Student: The target is a DUF5348 domain-containing protein from Eubacteriales: MKQGTLFYDEKNKRYDFHYIDGNGGKRDYGGINCGEVFEFRLNEVWIPARVEMGIDRKWYLVGLPGLKLDGLEVRIE

The starting nanobody, numbered sequentially along its chain, is: QVQLQESGGGLVQAGGSLRLSCAASGNSISNYPSGWYRQAPGKERELVAGIDRAGVLKYADSVKGRFTISRDNAKNTVYLQMNSLKPEDTAVYYCAVFDLRGGNDGDFYEYWGQGTQVTVSS

This is the structural model for those sequences.
Amino acid sequence: MKQGTLFYDEKNKRYDFHYIDGNGGKRDYGGINCGEVFEFRLNEVWIPARVEMGIDRKWYLVGLPGLKLDGLEVRIE
Amino acid sequence: QVQLQESGGGLVQAGGSLRLSCAASGNSISNYPSGWYRQAPGKERELVAGIDRAGVLKYADSVKGRFTISRDNAKNTVYLQMNSLKPEDTAVYYCAVFDLRGGNDGDFYEYWGQGTQVTVSS
């Protein structure tokens, strides 16, 4: 389980998050990719959603297009 | 690498219609956000219409209700149907595809066509 908080990586033009690995080391996920499904913590509940980016260069969650991504709690197996 | 070739531009009278095509070679465009930008003389390039991996469509306010973007994955082609054309639609229209594949390098690639001129006379 990789879990962290979304931030925007200006260098790579995508959102990313840090997580603590099984040895206690801080790791980068390595940037989210279009089509990936993560769980996001919304209103105390973990909700699965696919991430996508449009030709306008804006990232969004499918089904939740107005949601601010920066600072969201995220996890993936 | 993706290479893009636009076609379908030309001269048309106001109120007329044109259909732009953007044929892609290389990778399948269904895996990427794609769409159309335009640039009029002395102006910055602006988004006209887009379609993404999820099939979500986006349009500039100035073209909503008049332009329709579509994608034919079998032909690896993106189309822009332009109806009710106005002189202010006069511009060079560019096809674009954005590649944000994951990986160790995290690279973001923008692929652009050469552009096709659309001129709408009053």
């Amino acid at each position: 389980m990789k879990q962290g908080t979304l931030f925007y990586d200006e260098k790579n033009k995508r959102y990313d998050f840090h997580y603590i690995d099984g040895n206690g080391g801080k790791r980068d996920y390595g940037g989210i990719n279009c089509g990936e499904v993560f769980e996001f913590r919304l209103n105390e509940v973990w909700i699965p959603a696919r991430v996508e980016m449009g030709i306008d260069r804006k990232w969004y969650l499918v089904g939740l297009p107005g949601l601010k991504l920066d600072g969201l709690e995220v996890r993936i197996e | 690498q993706v290479q893009l070739q636009e076609s379908g531009g030309g001269l048309v009278q106001a109120g007329g219609s044109l259909r732009l095509s953007c044929a892609a070679s290389g990778n399948s465009i269904s895996n990427y956000p794609s769409g159309w930008y335009r640039q009029a003389p002395g102006k910055e390039r602006e988004l006209v219409a887009g379609i993404d991996r999820a099939g979500v469509l986006k349009y500039a306010d100035s073209v909503k209700g008049r332009f329709t973007i579509s994608r034919d994955n079998a032909k690896n082609t993106v189309y822009l149907q332009m109806n009710s054309l106005k002189p202010e639609d006069t511009a060079v229209y560019y096809c674009a595809v954005f590649d944000l594949r994951g990986g160790n390098d995290g690279d973001f690639y923008e692929y652009w066509g050469q552009g096709t001129q659309v001129t709408v006379s009053s």

Tutor: All structures and effects of substitutions here are computed predictions, not measurements.

Student: The binder's Asp52 hydrogen-bonds to target Tyr60, while its Leu100 lies against target Met53 and Trp59 and makes a backbone hydrogen bond to Arg14. How does Asp52Tyr/Leu100Asp stack up against the starting design?

Tutor: Behind it in predicted binding, so the starting design stays. No reliable pose emerges. Losing either the Tyr60 bond or leucine's nonpolar contacts could be responsible.

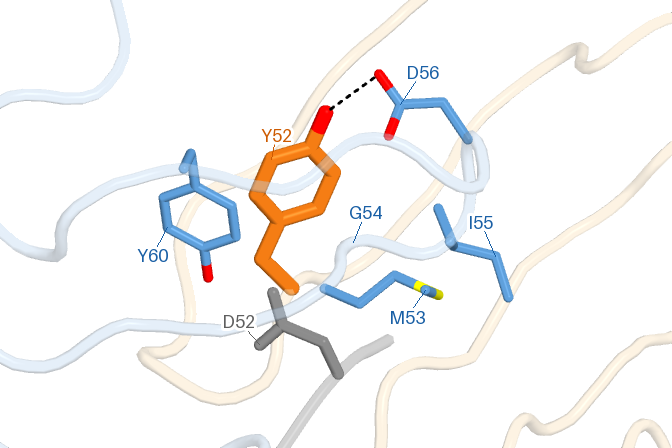
Asp52Tyr near target Met53, Ile55 and Tyr60, with the old side chain gray, the new one orange and target residues blue. These views use one predicted model apiece and draw its polar contacts as dashes; only those that persist from model to model count as bonds in the text.

Student: The binder's Gly50 and Val97 only graze target Ile55. Is Gly50Ile/Val97Ile an improvement?

Tutor: No, it's a predicted step backward. Ile50 meets target Ile55 and Asp56, and Ile97 has no lasting contact. Binder Tyr37 gains contact with Ile55 but loses its bond to target Arg57, and binder Pro33 loses Ile55. Added bulk may disturb the fit around that loop.

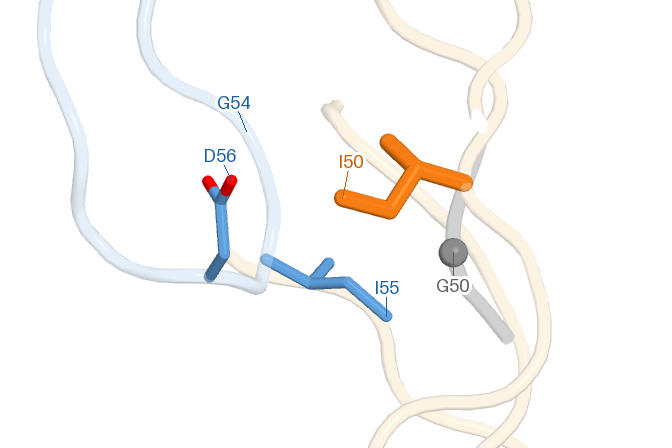
Gly50Ile beside target Gly54, Ile55 and Asp56.

Student: The binder's Asp105 just brushes target Asn12. Does Asp105Glu push affinity up or down?

Tutor: Neither direction, the prediction suggests. Glu105 finds no steady partner, so a longer side chain with the same charge seems to add nothing.

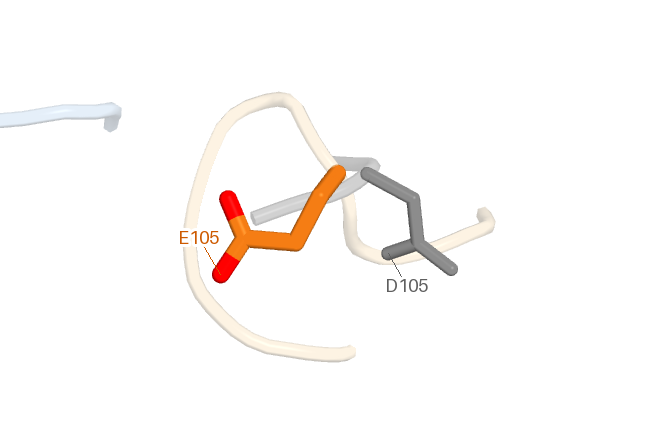
Asp105Glu, with no target residue near enough to draw.

Student: The binder's Leu100 touches target Met53 and Trp59, and both it and its neighbor Arg101 make backbone bonds to target Arg14. Is Leu100Tyr/Arg101Asp a poorer binder?

Tutor: No, it's predicted to be equivalent, and isn't kept. Tyr100 retains Met53 and the Arg14 bond, though not Trp59, while Asp101 only skims the target. The ring may stand in for leucine's nonpolar surface.

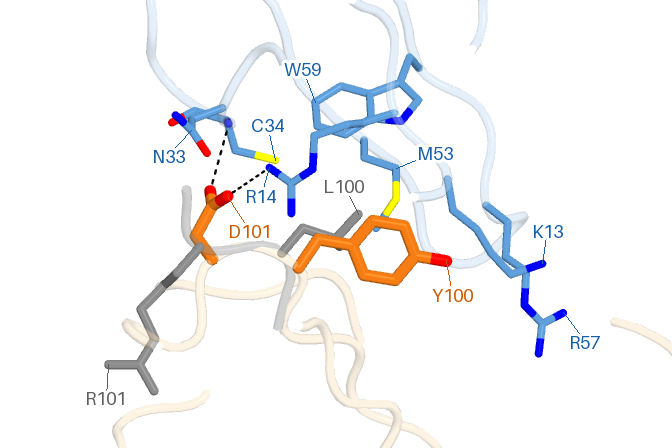
Leu100Tyr/Arg101Asp with target Arg14, Cys34, Met53 and Trp59.

Student: The binder's Gly50 grazes target Ile55, and its Gly102 makes a backbone bond to target Asn33. How does Gly50Ser/Gly102Met compare with the best design so far?

Tutor: It falls behind in modelled binding. Ser50 rests against Ile55, but Met102 lacks the Asn33 bond. Binder Pro33 and Tyr37 lose the same contacts as in the Ile50 variant, hinting that position 50 has little room, though neither variant isolates it.

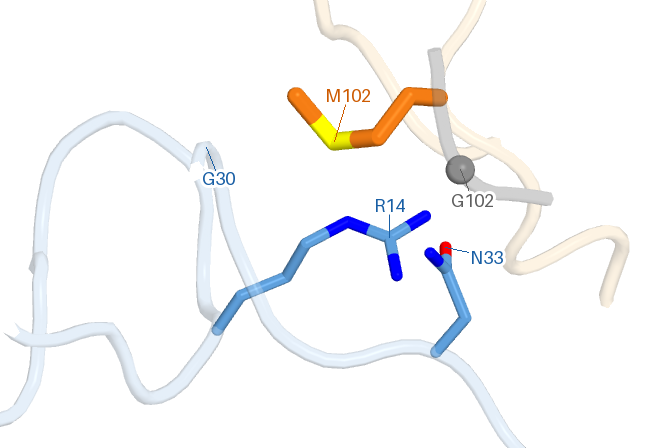
Gly102Met near target Arg14, Gly30 and Asn33.

Student: The binder's Asp52 bonds to target Tyr60, and its Glu110 forms a salt bridge with target Arg57. Is Asp52Met/Glu110Ile an improvement?

Tutor: No, it's a large predicted step backward, with no dependable pose. Nonpolar side chains cannot reproduce those carboxylate interactions, a likely cause, though the two losses can't be separated.

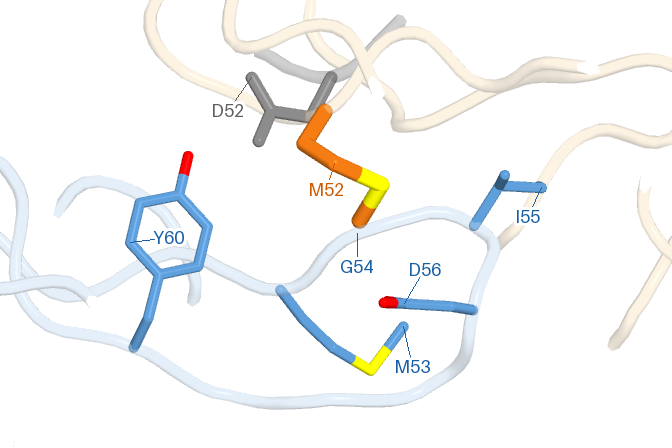
Asp52Met laid onto the earlier design's pose, near target Gly54, Ile55 and Tyr60.

Student: The binder's Pro33 sits against target Met53, Gly54 and Ile55. Does Pro33His/Glu110Phe, which also replaces the partner of target Arg57, move affinity up or down?

Tutor: Down, by prediction, and the binder's placement is uncertain. Histidine may fit that patch poorly, or the missing salt bridge may matter.

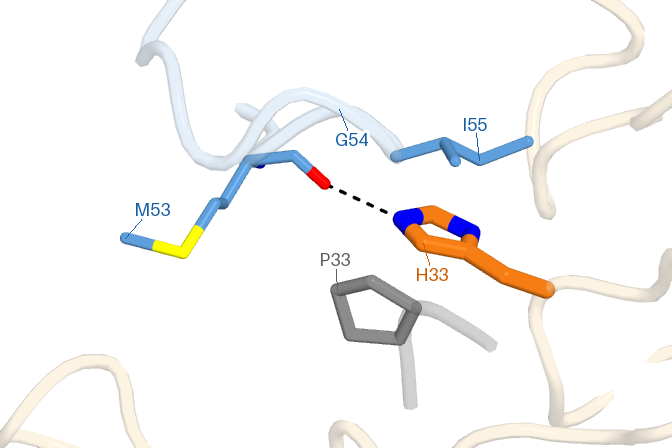
Pro33His beside target Met53, Gly54 and Ile55.

Student: Pro33Ile changes only that proline on target Met53, Gly54 and Ile55. Is this variant a poorer binder?

Tutor: No, it's predicted to bind better, and becomes the best design so far. Ile33 touches the same three residues, and its branched hydrocarbon probably covers them better. Binder Asp52, Lys58 and Phe108 gain contacts with target Gly54, Ile55 and Arg57 respectively, although binder Tyr37 loses its hydrogen bonds to the target.

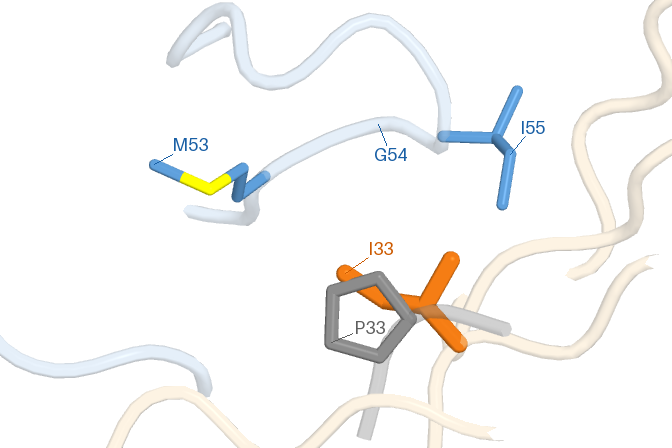
Pro33Ile beside target Met53, Gly54 and Ile55.

Student: With Ile33 carried forward, the binder's Gly102 makes a backbone bond to target Arg14. How does Gly102Tyr stack up?

Tutor: Roughly level in predicted binding, so glycine stays. Tyr102 only brushes Arg14, but binder Gly103 takes up the backbone bond, which may compensate.

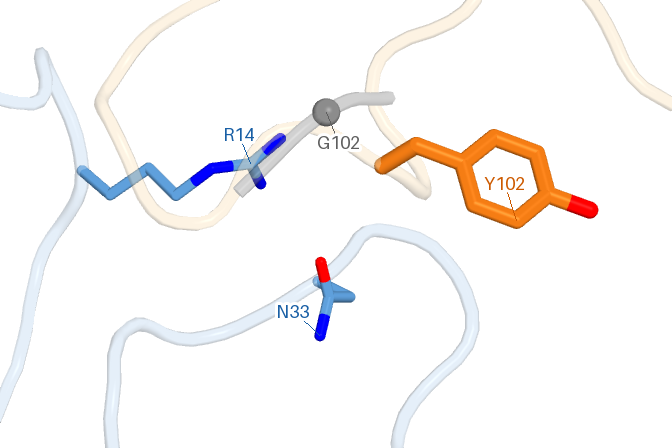
Gly102Tyr near target Arg14 and Asn33.

Student: The binder's Gly106 lightly touches target Asn12. Is Gly106Pro an improvement?

Tutor: No, it's computed to be on par, and isn't adopted. Pro106 merely skims target Asn12 and Arg14, so the loop seems to accept a rigid residue without profiting.

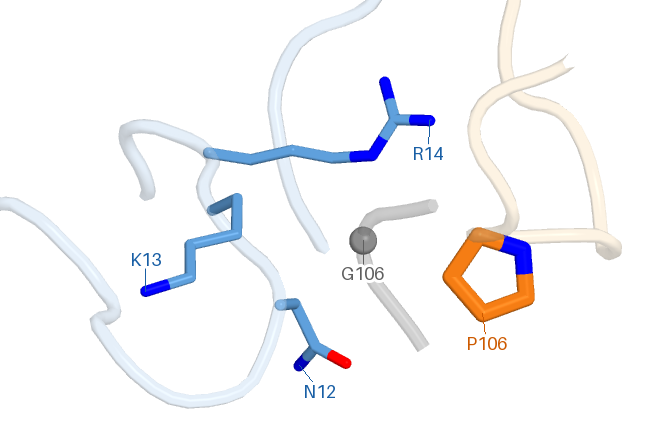
Gly106Pro near target Asn12, Lys13 and Arg14.

Student: The binder's Arg53 lies against target Cys34 and forms a salt bridge with Glu52, while binder Asn104 has no steady contact. Which way does Arg53Leu/Asn104Leu push affinity?

Tutor: Down, according to the prediction. Leu53 hardly reaches Glu52, and Leu104 grazes target Asn12. Binder Ala54 now meets Glu52 but cannot pair with its charge, so the lost bridge is a plausible cause.

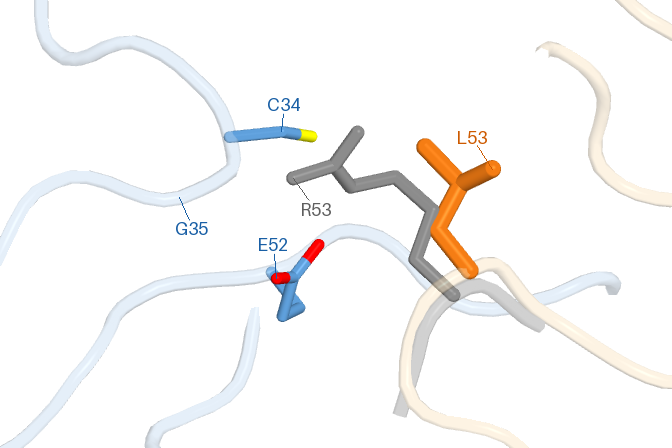
Arg53Leu beside target Cys34, Gly35 and Glu52.

Student: The binder's Phe108 rests on target Met53 and Arg57. Is Phe108Asn a poorer binder?

Tutor: Yes, it's predicted to be poorer. Asn108 holds no steady contact. A small polar amide probably cannot replace a broad ring lying against methionine and arginine's long side chain.

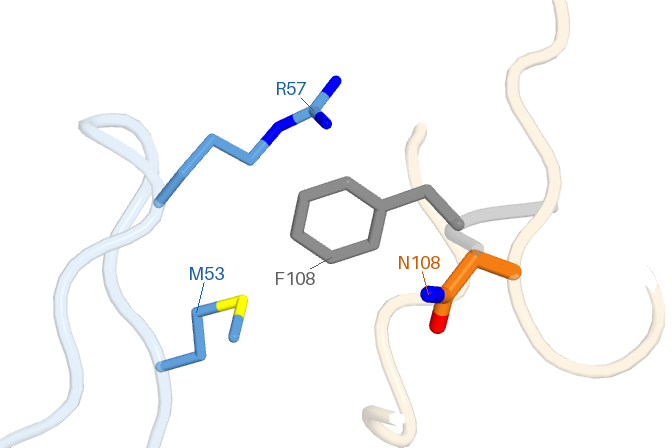
Phe108Asn with target Met53 and Arg57.

Student: The binder's Arg53 pairs with target Glu52, while its Arg101 now only grazes target Arg14. How does Arg53Gly/Arg101Ile compare with the best design so far?

Tutor: Behind it in computed binding. Gly53 makes a backbone bond to target Arg50, and Ile101 touches the target only lightly. The salt bridge is gone and several contacts with target Gly54 and Ile55 lapse, suggesting again that Arg53 matters, though Ile101 may contribute.

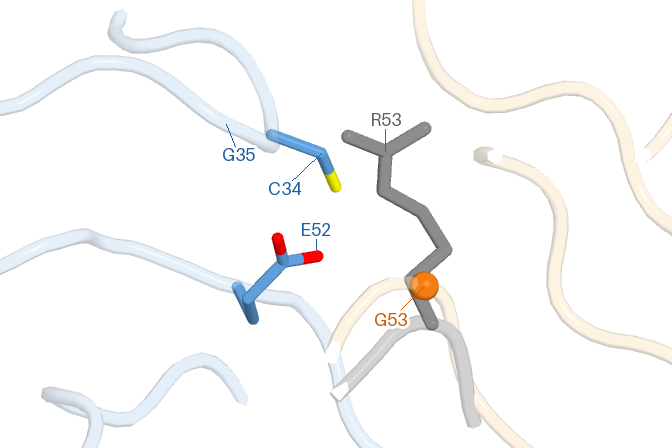
Arg53Gly beside target Cys34, Gly35 and Glu52.

Student: The binder's Ile33 covers target Met53, Gly54 and Ile55. Is Ile33Thr an improvement?

Tutor: No, predicted binding is far worse, with no trustworthy pose. Threonine branches like isoleucine but is smaller and carries a hydroxyl. It probably covers less of the patch and puts a polar group against a nonpolar surface.

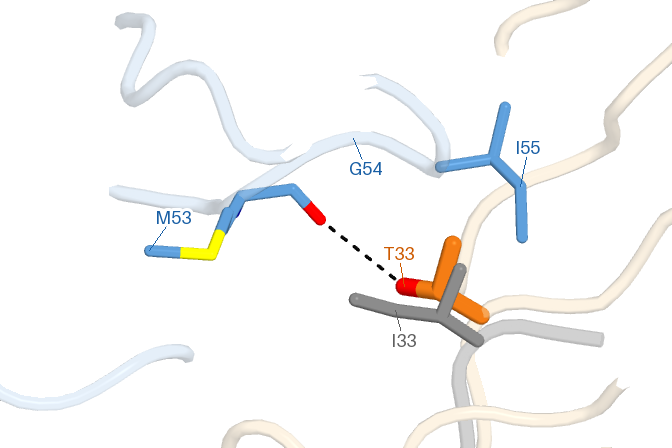
Ile33Thr beside target Met53, Gly54 and Ile55.

Student: The binder's Asp99 has no steady target contact, and its Gly102 makes a backbone bond to target Arg14. Does Asp99Glu/Gly102Ser push affinity up or down?

Tutor: Up, in the prediction, making this the best design so far. Glu99 has no steady contact either, and Ser102 only brushes the target. However, binder Arg101 and Gly103 gain backbone bonds to Arg14, and Gly103 another to target Asn33. The loop may settle into a better shape, but neither substitution can take the credit alone.

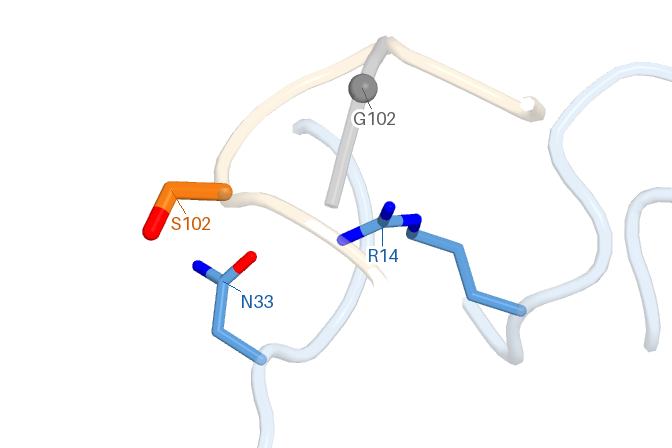
Gly102Ser near target Arg14 and Asn33, with the old binder laid onto the new pose.

Student: With that pair carried forward, binder Arg53 still pairs with target Glu52, and binder Phe108 rests on target Met53 and Arg57. Is Arg53Lys/Phe108Asn a poorer binder?

Tutor: Yes, far poorer by prediction. Asn108 again loses the ring's contacts, and Lys53 scarcely reaches target Cys34 and Glu52. The drop exceeds that for Phe108Asn alone, hinting that positive charge cannot replace arginine's reach and shape, although the parent design differs too.

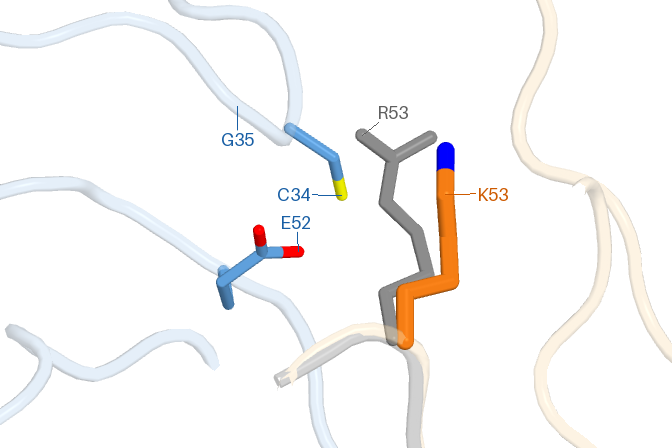
Arg53Lys beside target Cys34, Gly35 and Glu52.

Student: The binder's Asp105 now makes a backbone bond to target Arg14. How does Asp105Ser stack up?

Tutor: Roughly level in expected binding, so aspartate stays. Ser105 keeps the bond, presumably because it depends little on the side chain.

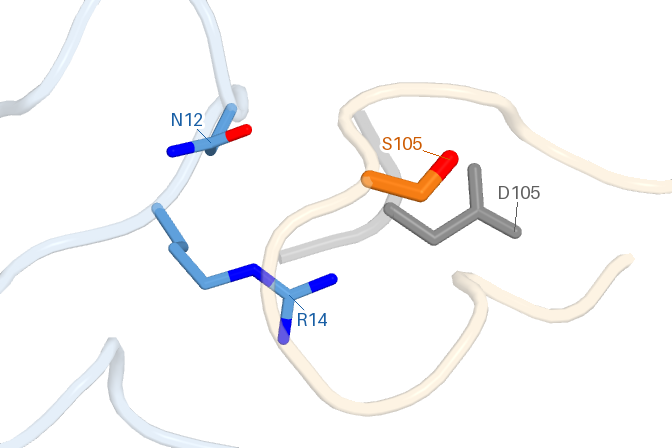
Asp105Ser near target Asn12 and Arg14.

Student: Which design is best overall?

Tutor: The Pro33Ile/Asp99Glu/Gly102Ser variant, predicted to bind far better than the start, with moderate confidence in its interface: QVQLQESGGGLVQAGGSLRLSCAASGNSISNYISGWYRQAPGKERELVAGIDRAGVLKYADSVKGRFTISRDNAKNTVYLQMNSLKPEDTAVYYCAVFELRSGNDGDFYEYWGQGTQVTVSS

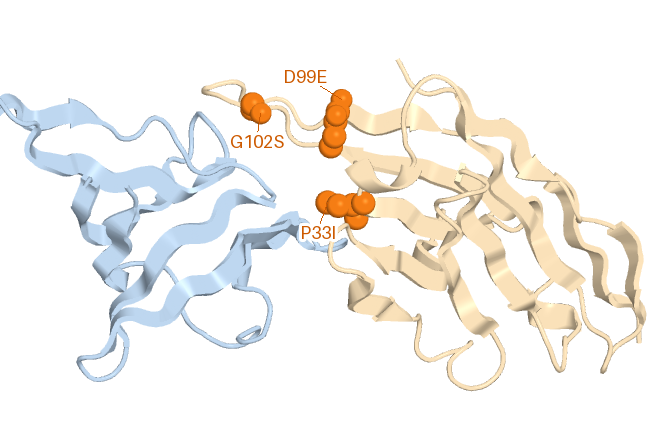
The final complex, with the target pale blue, the binder pale orange and the side chains changed by Pro33Ile/Asp99Glu/Gly102Ser as orange spheres.

Student: What does this target want from a binder?

Tutor: The predictions favor nonpolar cover over target Met53, Gly54 and Ile55. The clearest evidence is for isoleucine at binder position 33 and phenylalanine at 108, with leucine, or perhaps tyrosine, at 100.

Around that patch, they favor keeping binder Asp52 for target Tyr60, binder Arg53 for target Glu52, and binder Glu110 for target Arg57, though that evidence comes from paired substitutions. The binder's loop from 101 to 106 works mainly through backbone bonds to target Lys13, Arg14 and Asn33. It tolerates several side-chain changes and fares best with Glu99 and Ser102 together.

They argue against small polar residues at binder positions 33 and 108, against removing those charged partners and, more tentatively, against adding a side chain at position 50.